User: The target is acylphosphatase from an unclassified Helicobacter.
Target sequence: MTYHILATGKVQGVGFRNMTERLAKLLNLKGTVQNLENGQVEIYINADEKDLESLKASLFEGNSKSRLDKLDCKVIDDIDFEDFVVLR
Starting nanobody sequence: QVQLQESGGGLVQAGGSLRLSCAASGSTSNINEMGWYRQAPGKEREFVATIESYGYTNYADSVKGRFTISRDNAKNTVYLQMNSLKPEDTAVYYCAVRRLVVGRRPEVYYYWGQGTQVTVSS

Backbone model:
């Protein structure tokens, strides 16, 4: 399945995209992560429910600089990602 | 390429209402997010509201309860209903569109309108 995820909180300028990339690669997940102009971080991910819940839990644990207040997740039409990419 | 056409700006008294529209044309098949941003003189551009193709909305705290974003996916048009306007809402309002294009590598593109002036008099 393909999930669209919007992260709200102190998530830009705090290493959140790099943390997301490391976690996705550990779980062998493909997708993207990007800072949005509205202050959120956007994640697209190819995952099953188990891996999605693992990713979400690790994102909430966070790093020393981030604070994740909310993740909004939606199943969307499938996009087949070949890699995990941090987008500018 | 995506071209954006804003409309609906103008002069209004405090407490009044305006409705902004922004129509996207061109390469519109993968518009994921549409939104509104604003820039007052001497200030940085700030987020106002965004809406995802599936209807999820996000608002800046300063406009919650007063502004409502909506979109018509068939027309690739985003709207901003602005009620209970305050002088502090005076700004140029910019439409923005975000596209995800997926080929061998995913790419995300932002497109910006030219802006429409909203002036709220006391």
């Amino acid at each position: 399945m393909t999930y669209h995820i919007l992260a709200t909180g102190k998530v830009q300028g705090v290493g959140f995209r790099n943390m997301t990339e490391r976690l996705a690669k550990l779980l062998n997940l493909k997708g993207t992560v990007q800072n949005l102009e509205n202050g959120q971080v956007e994640i697209y991910i190819n995952a099953d429910e188990k891996d999605l819940e693992s990713l979400k839990a690790s994102l909430f644990e966070g790093n020393s600089k981030s604070r994740l207040d909310k993740l909004d997740c939606k199943v969307i039409d499938d996009i087949d990602f070949e890699d995990f990419v941090v987008l500018r | 390429q995506v071209q954006l056409q804003e409309s609906g700006g103008g002069l209004v008294q405090a407490g009044g209402s305006l409705r902004l529209s922004c129509a996207a044309s061109g390469s519109t098949s993968n518009i994921n997010e549409m939104g509104w941003y604003r820039q007052a003189p001497g200030k940085e551009r700030e987020f106002v509201a965004t809406i995802e193709s599936y209807g999820y909305t996000n608002y800046a705290d300063s406009v919650k309860g007063r502004f409502t974003i909506s979109r018509d996916n068939a027309k690739n048009t985003v709207y901003l209903q602005m009620n209970s306007l305050k002088p502090e809402d005076t700004a140029v309002y910019y439409c923005a569109v975000r596209r995800l294009v997926v080929g061998r590598r995913p790419e995300v593109y932002y497109y910006w309108g030219q802006g429409t002036q909203v002036t709220v008099s006391s």

Model: All structures and effects described here are computed predictions, judged at the binding interface rather than measured.

User: What does the replacement p.Val108Ile do in the nanobody?

Model: Val108, in CDR3, rests against the target's Gln34. The predicted effect is neutral, so valine stays. Isoleucine keeps that contact and also reaches the target's Leu87, apparently too small an addition to matter.

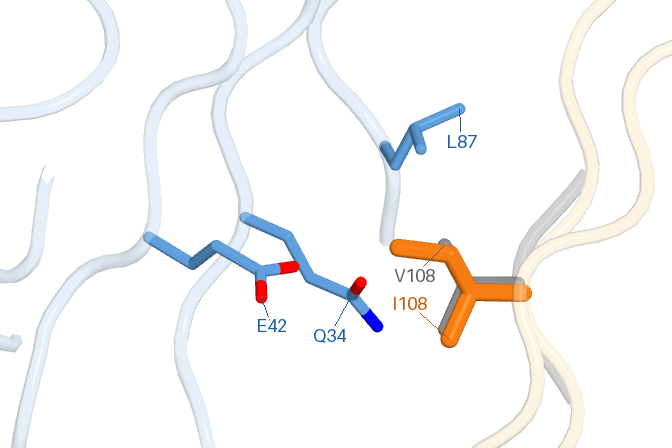
The replacement p.Val108Ile, with the old side chain in gray, the new one in orange, and target Gln34, Glu42 and Leu87 in blue. Here and below, any dashes link polar atoms that lie close in one sampled model; the discussion ignores those that don't recur across predictions.

User: What about p.Thr50Arg?

Model: Thr50, in CDR2, fits against the target's Asn38 and hydrogen bonds to it. The predicted effect is negative, and the replacement is dropped. Arginine leaves Asn38 for the target's Leu6, and the surroundings shift. New hydrogen bonds form elsewhere, but binder Tyr110 loses its bond to the backbone of target Glu37, and binder Glu33 comes near the like charge of target Glu42. Arginine is probably too long for this spot.

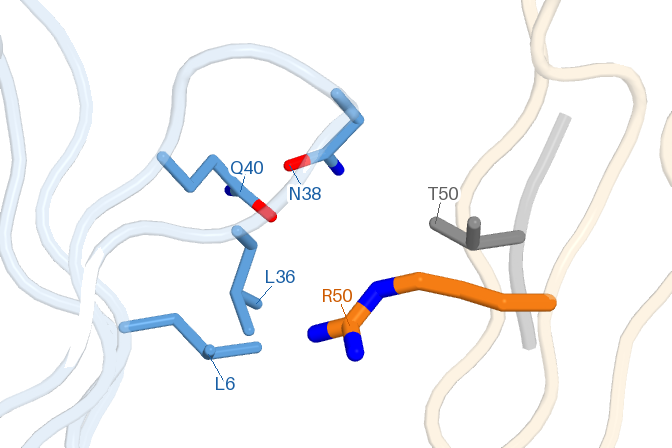
The replacement p.Thr50Arg beside target Leu6, Leu36, Asn38 and Gln40.

User: And p.Tyr56Glu?

Model: Tyr56, in CDR2, lies against the target's Leu6 and Asp72 and hydrogen bonds to the latter. This step has a negative predicted effect, so tyrosine remains. The complex cannot be modelled reliably, but removing the ring and putting a negative charge near Asp72 is a plausible cause.

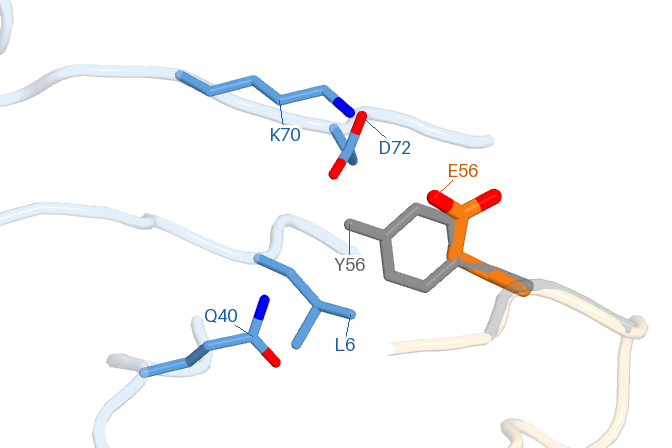
The replacement p.Tyr56Glu with target Leu6, Gln40, Lys70 and Asp72.

User: How does p.Glu33Gln fare?

Model: Glu33, in CDR1, only grazes the target's Leu36 and Asn38. The predicted effect is positive, making this the best design so far. Glutamine touches them just as lightly, but hydrogen bonds appear from binder Asn32 to target Glu42 and from binder Arg98 to target Gln34. Shedding a negative charge near the acidic Glu42 may let these neighbors settle better.

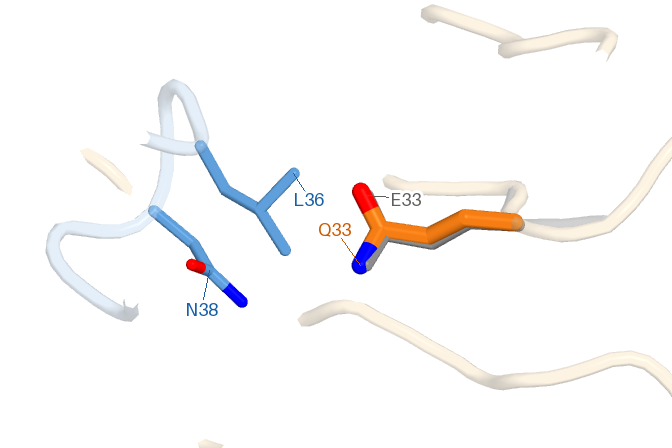
The replacement p.Glu33Gln next to target Leu36 and Asn38.

User: With Gln33 in place, what does p.Val102Met do?

Model: Val102, in CDR3, makes a hydrophobic contact with Ile79 in a target loop. The effect is predicted to be negative, and valine is kept. Methionine touches both Ile79 and the target's Phe81, so the contacts do not explain the loss.

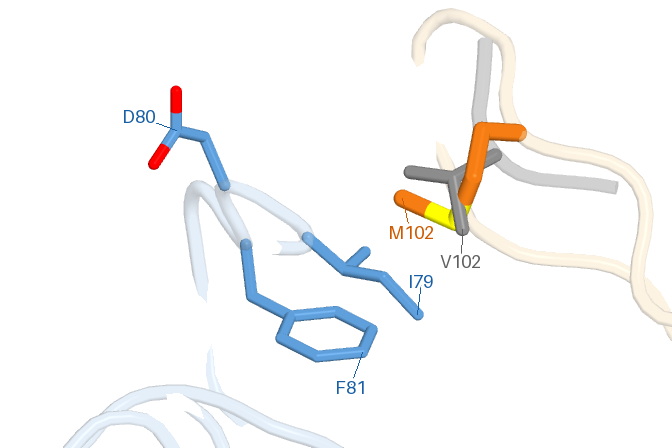
The replacement p.Val102Met near target Ile79, Asp80 and Phe81.

User: What happens with p.Asn58Asp?

Model: Asn58, in CDR2, just brushes the target's Asn38 and Gln40. Here the predicted effect is strongly negative, so the replacement is discarded. Aspartate gains a hydrogen bond to Gln40, while the bond from binder Asn32 to target Glu42 disappears. Added negative charge may be costly against a face that already carries Glu37, Glu42 and Asp72.

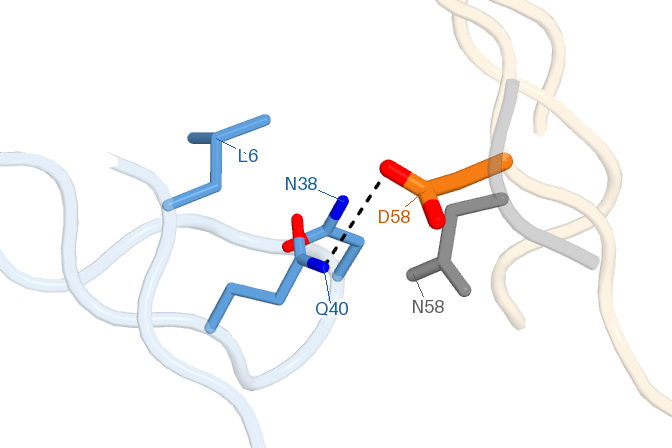
The replacement p.Asn58Asp with target Leu6, Asn38 and Gln40.

User: And p.Tyr56Arg?

Model: Binder Tyr56 still contacts target Leu6 and hydrogen bonds to Asp72. The predicted effect is about neutral, leaving the best design so far unchanged. Arginine gives up Leu6 but forms a salt bridge with Asp72, and binder Asn58 settles against target Gln40. The gains seem to offset the loss of the ring.

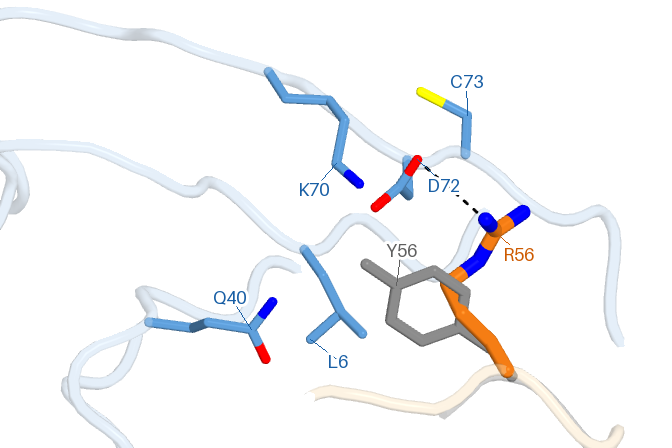
The replacement p.Tyr56Arg among target Leu6, Gln40, Lys70 and Asp72.

User: What does p.Glu52Ile do?

Model: Glu52, in CDR2, lies against the target's His4 and Leu6, close to the like charge of target Glu42. The predicted effect is negative, so glutamate stays. Isoleucine holds Leu6 but loses His4, while a salt bridge appears between binder Arg104 and target Glu82. Reaching His4 may be worth more than relieving the repulsion.

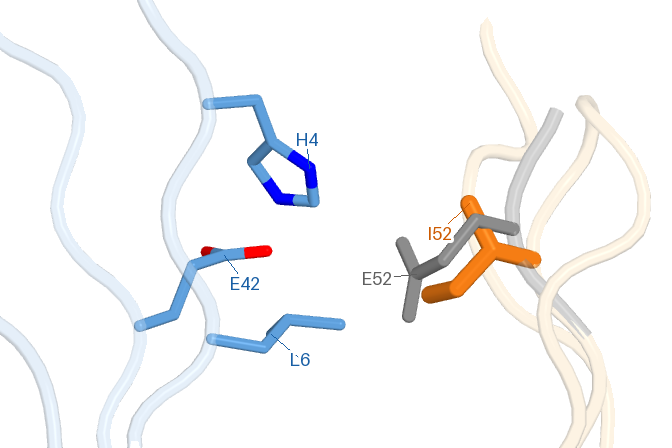
The replacement p.Glu52Ile beside target His4, Leu6 and Glu42.

User: What about p.Glu52Gly at the same position?

Model: This removes the side chain that meets target His4 and Leu6. A strongly negative effect is predicted, and the replacement is not kept. No dependable binding arrangement emerges. Glycine probably leaves a gap and may also loosen CDR2.

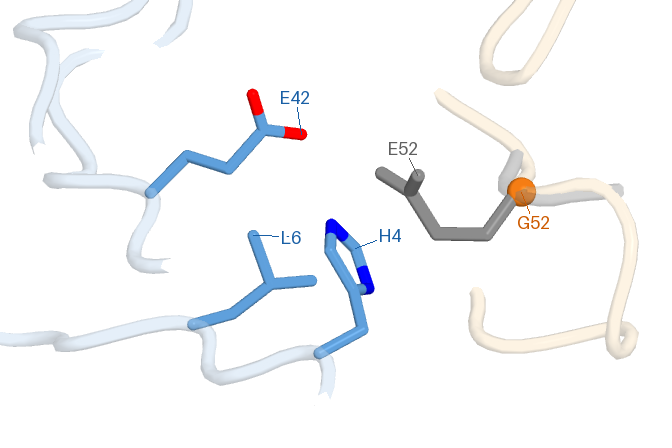
The p.Glu52Gly variant laid onto the earlier design's pose, with target His4, Leu6 and Glu42.

User: How does p.Ser53Trp turn out?

Model: Ser53, in CDR2, has no consistent contact with the target. The predicted effect is positive, and Trp53 joins Gln33 in the best design so far. Tryptophan reaches the target's His4, Tyr44 and Ile76. Its broad ring likely covers an aromatic and hydrophobic patch that serine is too small to reach.

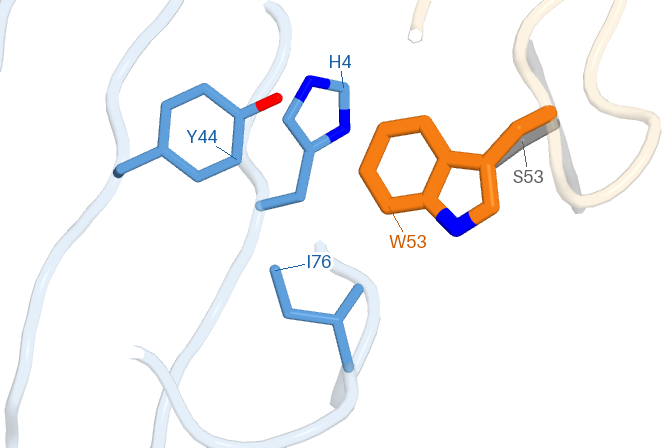
The replacement p.Ser53Trp with target His4, Tyr44 and Ile76.

User: On that design, what does p.Leu100Asn do?

Model: Leu100, in CDR3, leans on the target's Tyr44. This step's predicted effect is negative, so leucine is retained. Asparagine hydrogen bonds to Tyr44 and binder Arg104 meets target Glu82, but binder Val102 and Pro106 both lose target Phe81. The polar bond seems a poor trade for hydrophobic packing along the loop.

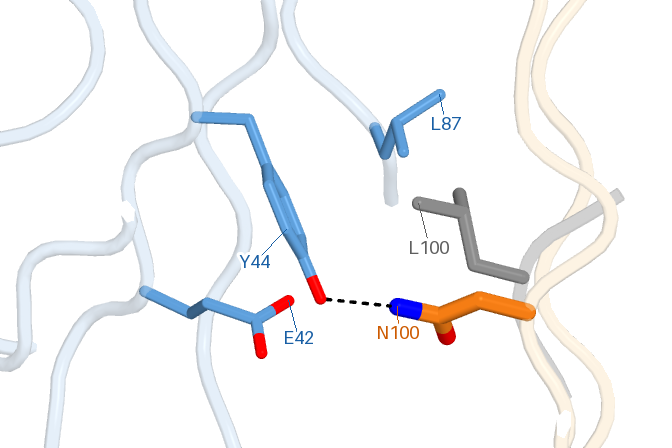
The replacement p.Leu100Asn near target Glu42, Tyr44 and Leu87.

User: And p.Tyr54Trp?

Model: Tyr54, in CDR2, hydrogen bonds to the target's His4 and sits against both His4 and Lys74. The predicted effect is strongly negative, and tyrosine stays. The variant's placement is too uncertain to assign contacts. Tryptophan is bulkier and lacks the hydroxyl, and either difference could upset the fit.

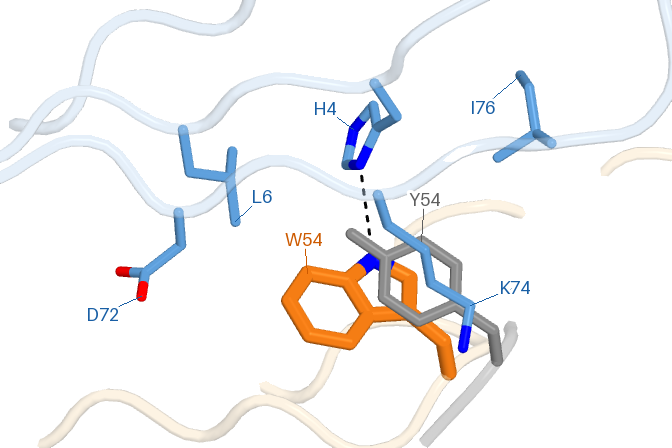
The replacement p.Tyr54Trp among target His4, Leu6, Asp72, Lys74 and Ile76.

User: What happens with p.Glu52Ala?

Model: Binder Glu52, now beside Trp53, still touches target His4 and Leu6. The effect comes out strongly negative in the prediction, so alanine is dropped. As with glycine, there is no trustworthy model of the complex. Since isoleucine costs less than either, this position probably needs enough side chain to fill the space.

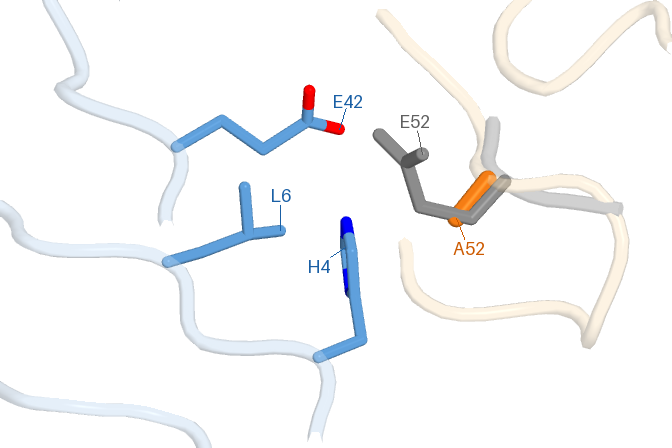
The replacement p.Glu52Ala next to target His4, Leu6 and Glu42.

User: What about p.Asn58Tyr?

Model: Binder Asn58 makes only glancing contact with target Asn38 and Gln40. The predicted effect is positive, and Tyr58 is carried forward with Gln33 and Trp53. Tyrosine lies against the target's Thr8, Asn38 and Gln40, and binder Tyr56 gains a hydrogen bond to Gln40. A large, uncharged ring appears to suit this polar surface, covering more of it without the charge that aspartate brings.

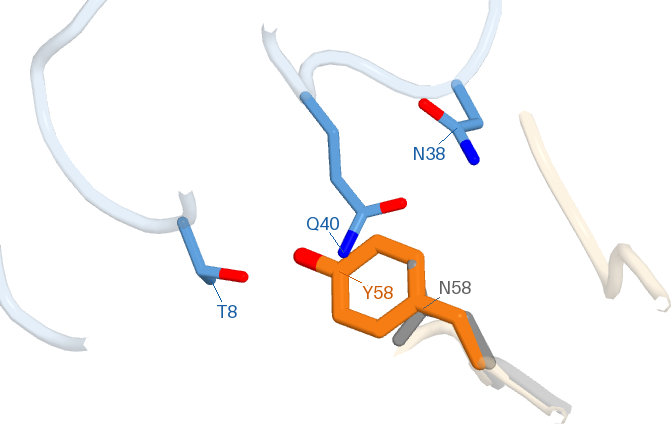
The replacement p.Asn58Tyr with target Thr8, Asn38 and Gln40.

User: How does p.Tyr54Phe fare?

Model: Binder Tyr54 contacts target Lys74 and His4, with a hydrogen bond to the histidine. The predicted effect is strongly negative, leaving the best design so far as it is. The binder can no longer be placed with confidence. Phenylalanine lacks only the hydroxyl, which tryptophan also lacks, so the bond to His4 is likely important.

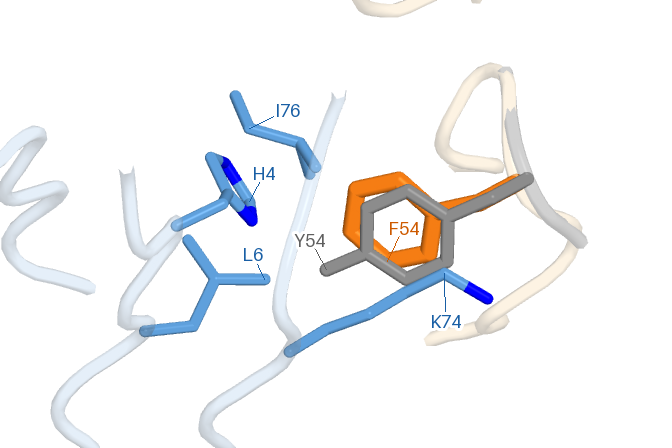
The replacement p.Tyr54Phe beside target His4, Leu6, Lys74 and Ile76.

User: What does p.Tyr56Arg do now that Trp53 and Tyr58 are present?

Model: Binder Tyr56 touches target Leu6 and Asp72, and now hydrogen bonds to both Gln40 and Asp72. This time the predicted effect is negative, so tyrosine is kept. Arginine meets Asp72 without a salt bridge. Binder Tyr58 shifts from target Thr8 and Asn38 toward Leu6 and Asp72, and binder Tyr37 loses its bond to the Asn38 backbone. The once neutral replacement probably costs more because Tyr56 and Tyr58 now support each other.

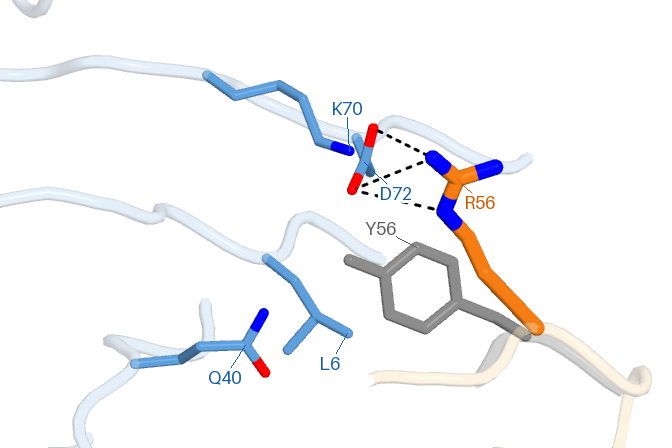
The replacement p.Tyr56Arg near target Leu6, Gln40, Lys70 and Asp72.

User: And p.Thr50Asn?

Model: Binder Thr50 still nestles against target Asn38 and hydrogen bonds to it. The step has a strongly negative predicted effect and is not kept. Asparagine hardly meets Asn38, and the bond from binder Tyr56 to target Gln40 is lost. Together with the arginine result, this suggests that polarity alone cannot replace threonine's compact shape and hydroxyl.

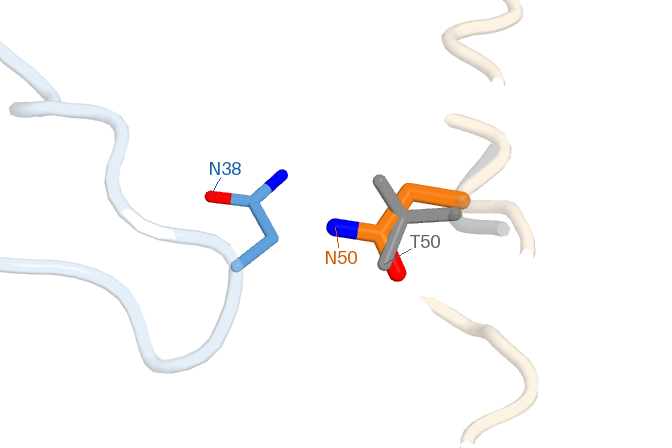
The replacement p.Thr50Asn next to target Asn38.

User: What about p.Val108Tyr?

Model: Binder Val108 touches target Gln34. The predicted effect is essentially neutral, so valine remains. Tyrosine keeps Gln34 and adds the target's Tyr44 and Leu87. As with isoleucine, extra contact brings no clear gain, suggesting a tolerant position.

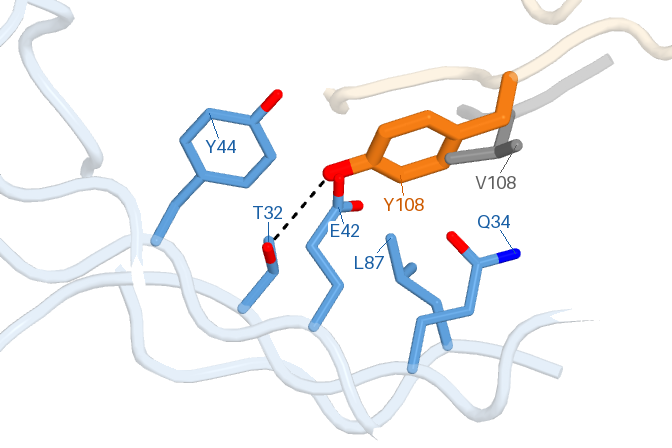
The replacement p.Val108Tyr among target Thr32, Gln34, Glu42, Tyr44 and Leu87.

User: Which design is best overall?

Model: It is the one combining p.Glu33Gln, p.Ser53Trp and p.Asn58Tyr. Relative to the start, their joint predicted effect is strongly positive, and the interface is modelled with confidence.
Final sequence: QVQLQESGGGLVQAGGSLRLSCAASGSTSNINQMGWYRQAPGKEREFVATIEWYGYTYYADSVKGRFTISRDNAKNTVYLQMNSLKPEDTAVYYCAVRRLVVGRRPEVYYYWGQGTQVTVSS

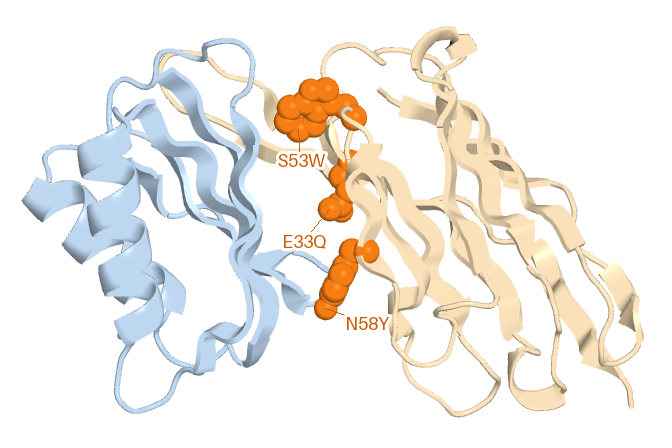
The whole final complex, with the target in pale blue, the binder in pale orange, and the side chains that differ from the start as orange spheres.

User: What does this target want from a binder?

Model: The predictions favor an aromatic CDR2 spread across the target's strands: Trp53 against His4, Tyr44 and Ile76, Tyr54 bonded to His4, Tyr56 bonded to Gln40 and Asp72, and Tyr58 over Thr8, Asn38 and Gln40. They also favor the binder's compact Thr50 at target Asn38, its Glu52 against target His4 and Leu6, and neutral glutamine over glutamate at binder position 33.

In CDR3, they favor keeping hydrophobic Leu100 at target Tyr44 and small Val102 at target Ile79 and Phe81, while position 108 accepts larger side chains without benefit. Binder Arg45 and Arg98 form modelled salt bridges with target Glu37 and Glu42, respectively, though no step tests them.

On the binder, the predictions argue against negative charge at 56 or 58, tiny side chains at 52, losing the hydroxyl at 50 or 54, and asparagine at 100. The predicted gains all come from positions that start with little or no target contact, with the established contact residues left in place.